Mutating a minibinder against an MmyB-like ligand-binding domain

The target is an MmyB-like transcription regulator ligand binding domain-containing protein from Streptosporangiales, possibly a single domain of it: MLESFVMTPALVVGRHTQIVGWNRLAVAVFGDFPSLPESRRTLSHLLFTETYLRELYRAGWERVAREHVGHLRVLFGRYRGDSGLAAHIGHLREVSADFARMWAEHPVARVRSRVYVLHHPVVGEMTLHGEMVKLPEESSCYGLDLFAAEPGSASEEALRKLASA

The starting design is a three-helix minibinder of 66 residues: SIEKIIKKVVKVLADGESEEDLEKLLEVIDELEEMAEESKDPKDQKTLRKLIKVLERFYERHFKKQ

Modelled complex:
Amino acid sequence: MLESFVMTPALVVGRHTQIVGWNRLAVAVFGDFPSLPESRRTLSHLLFTETYLRELYRAGWERVAREHVGHLRVLFGRYRGDSGLAAHIGHLREVSADFARMWAEHPVARVRSRVYVLHHPVVGEMTLHGEMVKLPEESSCYGLDLFAAEPGSASEEALRKLASA
Amino acid sequence: SIEKIIKKVVKVLADGESEEDLEKLLEVIDELEEMAEESKDPKDQKTLRKLIKVLERFYERHFKKQ
Repeated sequence: MLESFVMTPALVVGRHTQIVGWNRLAVAVFGDFPSLPESRRTLSHLLFTETYLRELYRAGWERVAREHVGHLRVLFGRYRGDSGLAAHIGHLREVSADFARMWAEHPVARVRSRVYVLHHPVVGEMTLHGEMVKLPEESSCYGLDLFAAEPGSASEEALRKLASA
Repeated sequence: SIEKIIKKVVKVLADGESEEDLEKLLEVIDELEEMAEESKDPKDQKTLRKLIKVLERFYERHFKKQ
């Protein structure tokens, strides 16, 4: 069935991790982040100030959070003149003790290919393979995050159930 | 623009339910290939070709499932 070709949660992310684009499947998997005020609609806030991703990842949350902080360290070093990025990081350090602690650790930059074990509130456990594609520097966006299930797996079926809902 | 193309990608990857949506994905890949060929910035060319490869892998994975 051709519908299986397009069963991929996708997020478009800005330099300050703003979620500026998404599809319905990303919302079904990663929660109702579109309802958040724009100032909190960022990957950082989802990980550190909201509760949905903590429960979605459970034991895996700490690794994902540290990898995210490592990503911010890379961006901070690369975009030194970006006062908005500095403000974003400063804010997170003030409002999240976990973020402040992990930021002080100077974690290693994230590996691009990721495996995510999710404990979804509706469809249960599923494993997604993430990939981030950096967008051209001229773009107003920074990257495209894609998440795919192994073809023929129970995780693919779980995604199909979410897409059909 | 690349932003417009990316919005099409995001929509097709979730909302596609037919052969028509597969054709839209292939059209987006073609648009990205043209953009990469016309780009004069080697970093942008590399970025665009990586995006094309990612989309081709998603297409091939789902096609082989049939």

The site combines strands of the target with neighbouring loops. On helix 1 of the binder, Ile6 rests against target Val12 and Leu135, while Val10 meets target Ala10, Trp22 and Asn23. Helix 3 of the binder runs past target Pro136, Val133 and Leu146 toward the target's N-terminal segment. All structures and binding effects described here are computational predictions, with no experimental measurements behind them.

Each round mutates the running best, initially the starting design, and is compared with it. Mutation names always refer to the binder.

1. I2V with H62Y is predicted to be neutral. Binder Ile2 lies against target Pro136 and Ser139, and the shorter valine keeps only the proline contact. On helix 3, His62 rests on target Ser4, whereas tyrosine merely grazes target Phe5, so the larger ring appears to find little to hold. Neither mutation is kept.

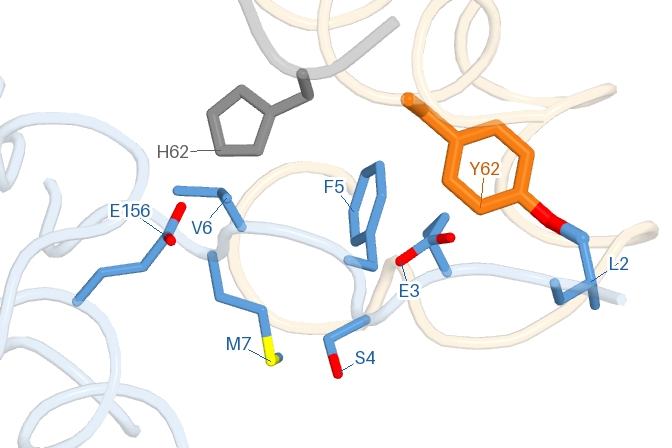
H62Y near target Ser4, Phe5 and Val6, with the old side chain in gray, the new one in orange and target residues in blue. In every panel, a dashed line is a polar contact in that particular model; some don't hold up in repeat predictions, and the text doesn't count them.

2. E19F with F63M is predicted to be deleterious. Binder Glu19, on helix 2, originally touches target Leu2, and binder Phe63 lies against target Phe5. The mutant cannot be placed reliably on the target. Losing an aromatic pairing may contribute, but either mutation could be responsible, and both are dropped.

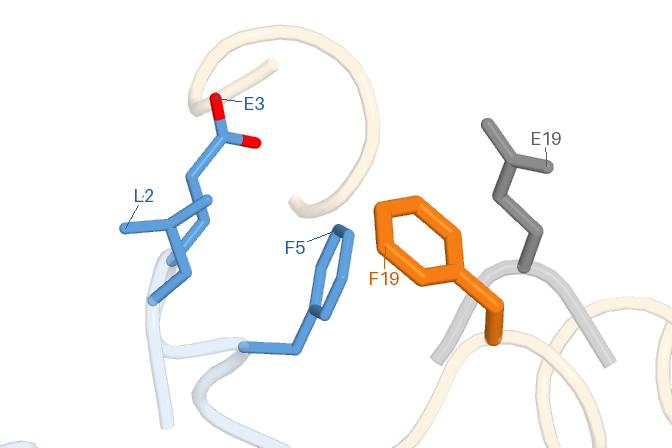
E19F with target Leu2, Glu3 and Phe5.

3. For G16P, the predicted effect is neutral. In the loop after binder helix 1, glycine only brushes target Val6, while proline settles against target Phe5. Binder His62 gains a hydrogen bond to the backbone of target Val6, but binder Glu19 and Phe58 lose their packing on target Leu2 and Thr8, respectively. These changes may offset one another, and Gly16 stays.

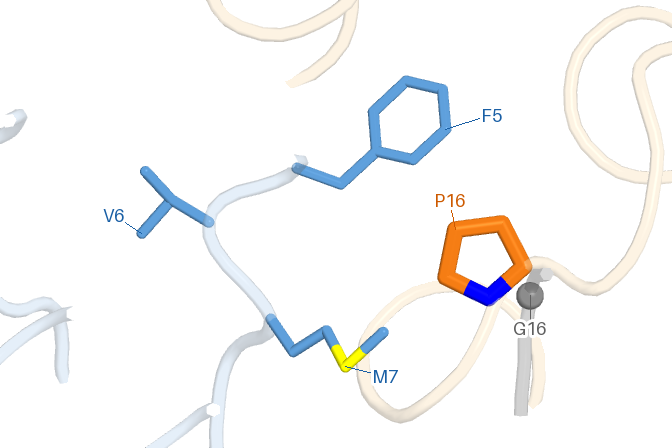
G16P beside target Phe5, Val6 and Met7.

4. K65L is predicted to be neutral. Lys65, in the binder's tail, sits near the similarly positive target Arg160. Leucine removes that pairing but finds no lasting contact of its own, which suggests that any repulsion here costs little. The running best is unchanged.

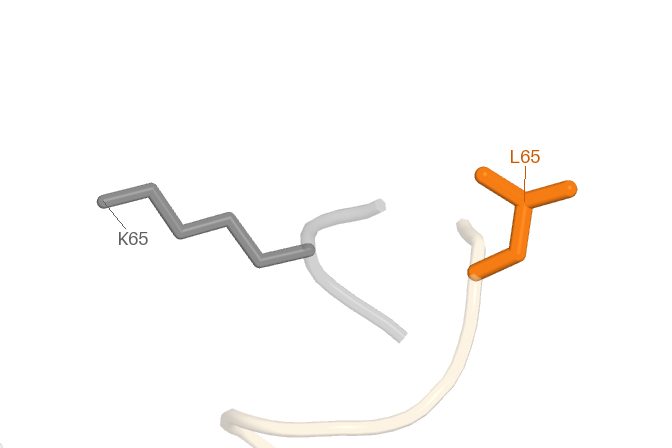
K65L with the old binder superimposed on the new pose and no target residue near enough to be drawn.

5. The prediction for I2A is deleterious. Binder Ile2 covers target Pro136 and Ser139, and with alanine no dependable binding arrangement emerges. Since valine is tolerated in round 1, a reasonable inference is that this design needs more than a methyl group to reach the proline ring. Ile2 is retained.

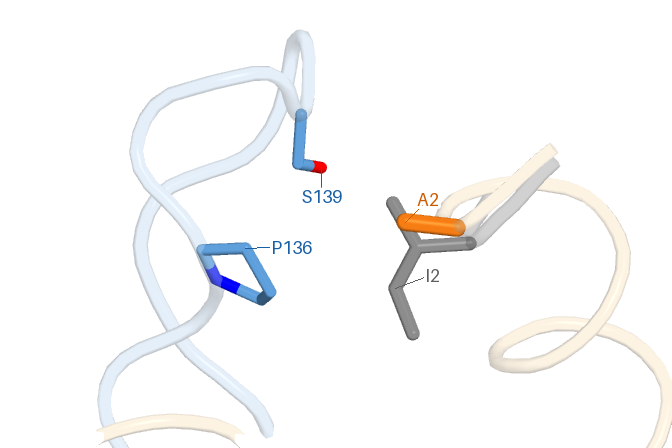
I2A next to target Pro136 and Ser139.

6. Together, E17A and K65Y are predicted to be neutral. Binder Glu17, a loop residue, has no stable partner, and alanine only skims target Leu2, Glu3 and Phe5. Tyrosine at binder position 65 trades proximity to target Arg160 for packing on target Met1, and binder Ile6 picks up target Leu144. Contacts between chain ends may be too mobile to add much, and the pair is set aside.

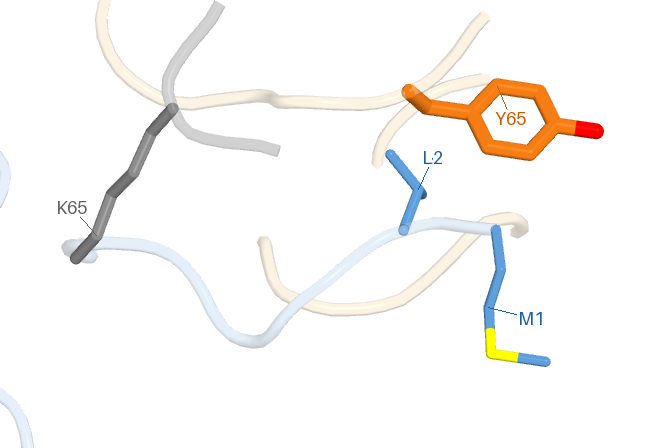
K65Y with target Met1 and Leu2, the old binder overlaid on the new pose.

7. Combining A14I and H62M is predicted to be deleterious. Binder Ala14 fits against target Asn23 and binder His62 against target Ser4, but the mutant's placement is too uncertain to assign new contacts. A bulky, branched isoleucine might crowd the space that alanine fills, though its effect cannot be separated from the methionine's. Neither is carried forward.

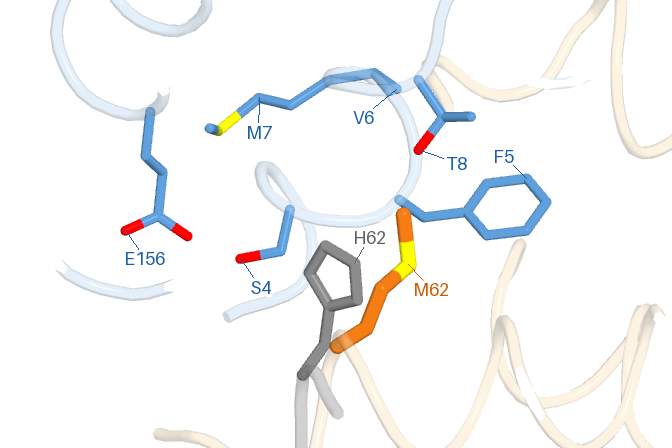
H62M with target Ser4 through Thr8 and Glu156.

8. D15Q with K50Q is predicted to be beneficial. On binder helix 3, Lys50 only grazes target Glu131, Met132 and Val133, whereas glutamine packs against Val133. Binder loop position 15 exchanges a faint contact with target Val6 for one with target Met7, and binder Phe58 also gains Met7. Uncharged side chains may suit these nonpolar neighbours, although neither mutation is tested alone. Binder Ile2 and Glu19 lose their packing, so the contacts explain the gain only partly. Both mutations enter the running best.

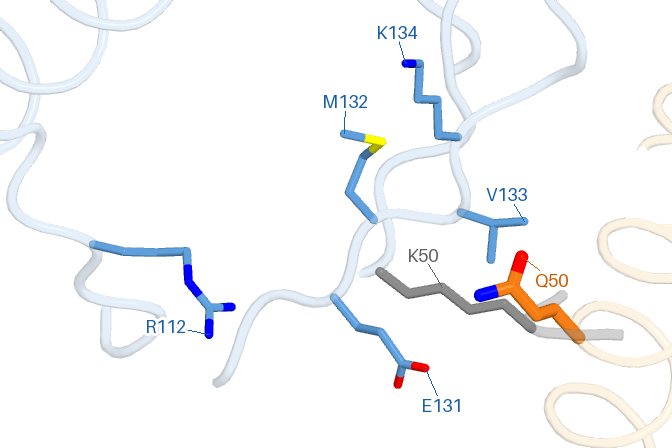
K50Q beside target Glu131, Met132, Val133 and Lys134.

9. V54I has a beneficial predicted effect. In the running best, binder Val54 on helix 3 rests on target Leu146, and isoleucine keeps that partner, while binder Phe58 gains contact with target Val6. The extra carbon probably fills the hydrophobic space more completely while preserving valine's branched shape. Ile54 is carried forward.

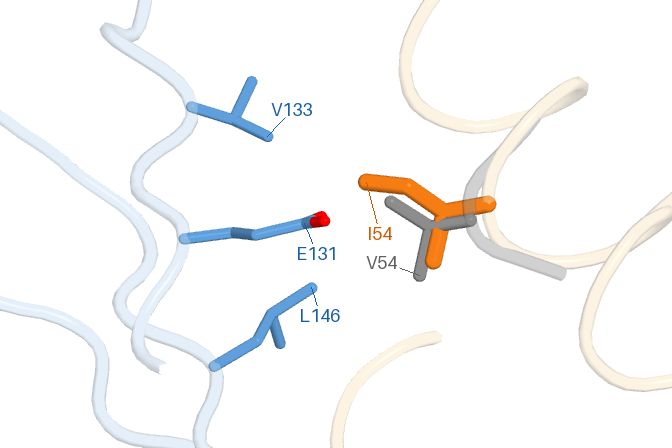
V54I among target Glu131, Val133 and Leu146.

10. The pair I6A and K43E is predicted to be beneficial. Binder Ile6 lies on target Val12 and Leu135, while alanine meets target Leu144 instead. Binder Glu3 now reaches target Cys141, and binder Lys7 packs against target Val20 and hydrogen-bonds to its backbone, though binder Leu13 loses its packing on target Thr8. A smaller side chain may let helix 1 sit closer to the target's strands. Binder position 43, previously without a stable contact, now puts a negative charge near target Glu138, which offers no obvious advantage. Credit cannot be assigned to either mutation alone, and both are kept.

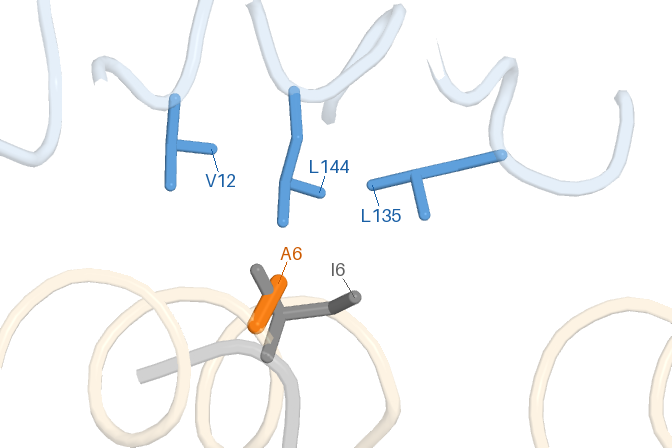
I6A with target Val12, Leu135 and Leu144.

11. L13M with A14T is predicted to be strongly deleterious. On binder helix 1, Leu13 shares a backbone-to-backbone hydrogen bond with target Thr8, and Ala14 touches target Asn23 while its backbone bonds to target Arg24. Methionine packs on target Thr8 and Leu146, and threonine still meets Asn23, but those hydrogen bonds disappear. The binder shifts, losing the packing of its Val10 on target Asn23 and its Gln50 on target Val133. The new side chains probably displace the backbone from its polar partners, and both are discarded.

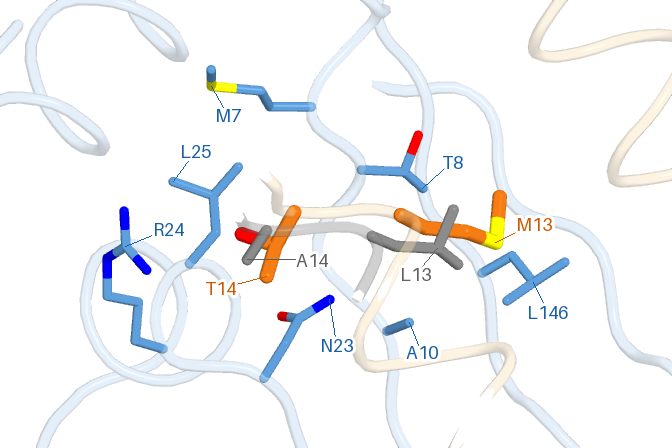
L13M and A14T near target Thr8, Asn23, Arg24 and Leu146.

12. On its own, V10M is predicted to be strongly deleterious. Binder Val10 nestles among target Ala10, Val12, Trp22, Asn23 and Leu144, with its backbone hydrogen-bonded to Asn23. With methionine, no reliable placement is found. Both side chains are hydrophobic, so shape is the likely cause: this hollow seems to suit a compact branch better than a long, flexible chain. Val10 stays.

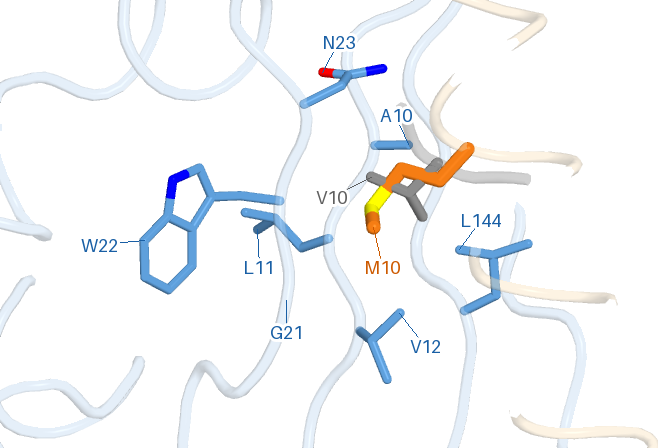
V10M among target Ala10, Val12, Trp22, Asn23 and Leu144.

13. For V10M with F58Q, the prediction is strongly deleterious. Methionine keeps valine's partners and also reaches target Leu11 and Gly21. On helix 3, Phe58 lies against target Phe5 and Val6, which glutamine only brushes. Binder Glu3 gains hydrogen bonds along target Ser139 to Cys141, but binder Lys7 lets go of target Val20 and binder Lys11 loses its bond to the backbone of target Trp22. Methionine may prop the helix away from that strand, so touching more residues need not mean fitting better. The running best stands.

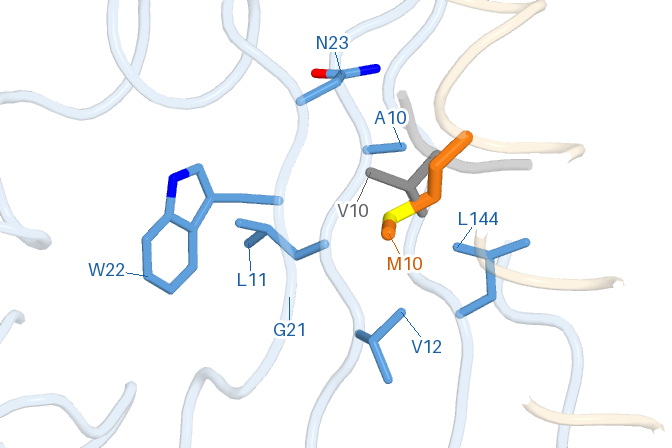
V10M with target Ala10 through Val12 and Gly21 through Asn23.

14. V12I with D44E is predicted to be beneficial. Binder Asp44, early in helix 3, sits near the like charge of target Glu138, whereas the longer glutamate packs on target Pro136. Binder Glu43 and Thr47 gain hydrogen bonds to the backbones of target Glu137 and Lys134, respectively. The added length may move the charge aside and help the helix settle on this loop. Binder position 12 has no lasting target contact before or after, though isoleucine could act within the binder's own fold. Both mutations join the running best.

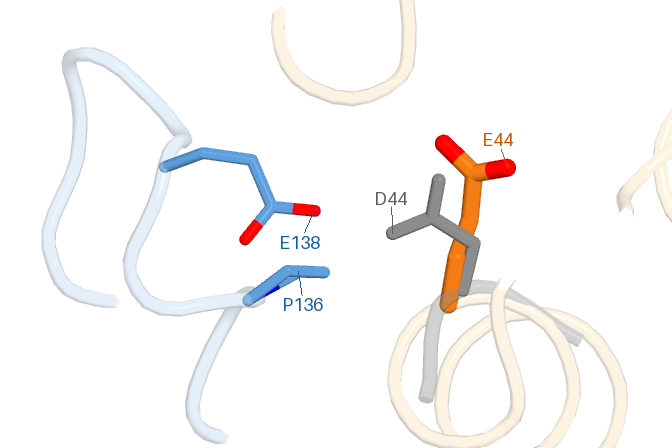
D44E beside target Pro136 and Glu138.

15. The predicted effect of E3V with K65A is neutral. Binder Glu3 hydrogen-bonds to target Ser140 and touches target Cys141, and valine does neither. Binder position 65 has no steady partner either way. The salt bridge from binder Arg61 to target Glu156 is lost, but so is the like-charge pairing of binder Glu43 with target Glu138. These changes may cancel or simply matter little, and neither mutation is adopted.

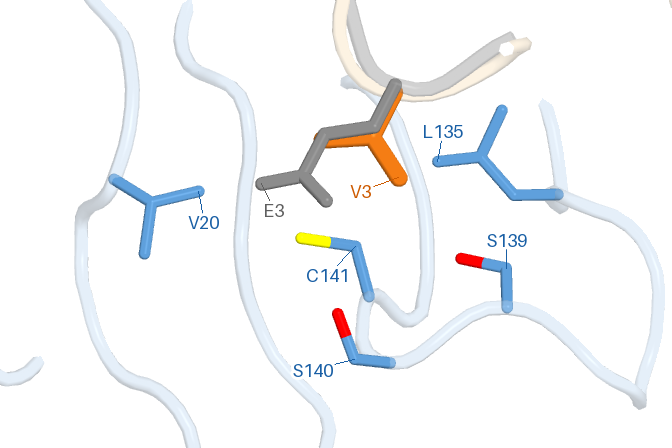
E3V near target Ser139, Ser140 and Cys141.

16. V10M with F58H is predicted to be strongly deleterious. Methionine again adds target Leu11 and Gly21 to valine's partners, while histidine scarcely reaches target Val6, where binder Phe58 packs. Binder Ile54 gains target Leu146, but along helix 1, Ala6 and Lys7 lose their packing on target Leu144 and Val20, and Lys11 loses its bond to the backbone of target Trp22. This again suggests that methionine unseats the helix. Because V10M is so costly alone, histidine's share is unknown. Both are dropped.

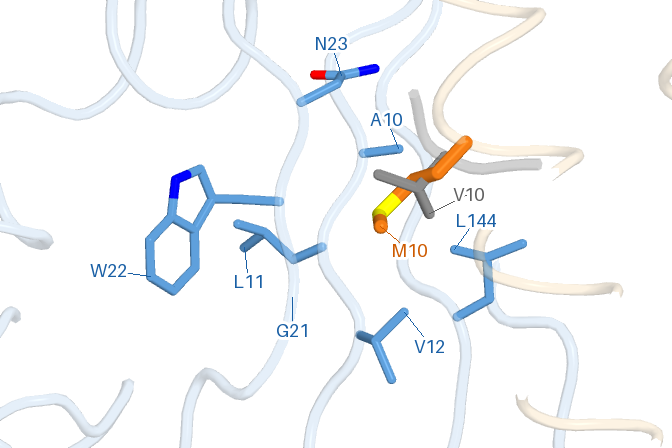
V10M with target Leu11, Val12, Gly21, Trp22 and Leu144.

17. Pairing A6H with K7P is predicted to be strongly deleterious. Binder Ala6 rests on target Leu144, and binder Lys7 lies along target Val20 and bonds to its backbone. The mutant has no trustworthy placement. Histidine may be too large for alanine's space, while proline cannot donate lysine's hydrogen bond and tends to disrupt helices. Either could explain the result, and neither is kept.

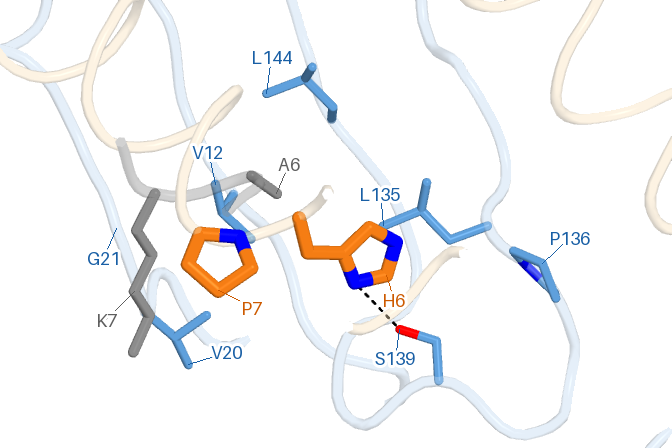
A6H and K7P near target Val12, Val20, Leu135 and Leu144.

The overall best comes from round 14 and carries I6A, V12I, D15Q, K43E, D44E, K50Q and V54I. It is predicted to be far better than the start, and its interface is modelled with confidence.

Its sequence is: SIEKIAKKVVKILAQGESEEDLEKLLEVIDELEEMAEESKDPEEQKTLRQLIKILERFYERHFKKQ

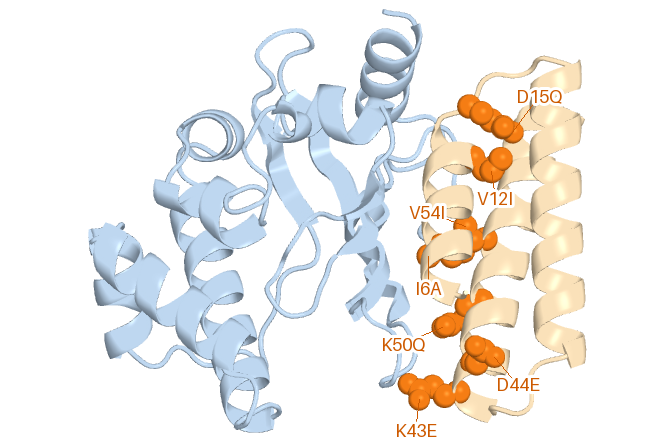
The final complex, with the target in pale blue, the binder in pale orange and side chains that differ from the start as orange spheres.

Against this target, the predictions favor a closely seated helix 1 with compact side chains facing the strands. Binder Val10 fills the hollow by target Trp22 and Asn23, Ala6 meets target Leu144, and Ile2 reaches target Pro136. Binder Lys7 and Lys11 donate hydrogen bonds to the target's backbone, while the backbones of binder Leu13 and Ala14 bond to target Thr8 and Arg24.

On helix 3, the predictions favor hydrophobic isoleucine over valine at position 54, the only gain isolated to one mutation; in the final model it lies against target Phe5. Paired mutations support an uncharged Gln50 on target Val133 and the longer Glu44 on target Pro136. Binder Glu43 and Thr47 supply hydrogen bonds to the same stretch of target, and binder Phe58 and Arg61 cover target Val6.

The clearest things to avoid in the binder are methionine at position 10 and, at least in the starting design, alanine at position 2. Paired mutations also caution against histidine at 6, proline at 7, methionine at 13, branched residues at 14, and E19F with F63M. Binder positions 3, 16, 17 and 65 appear to tolerate the mutations tried, with no predicted gain.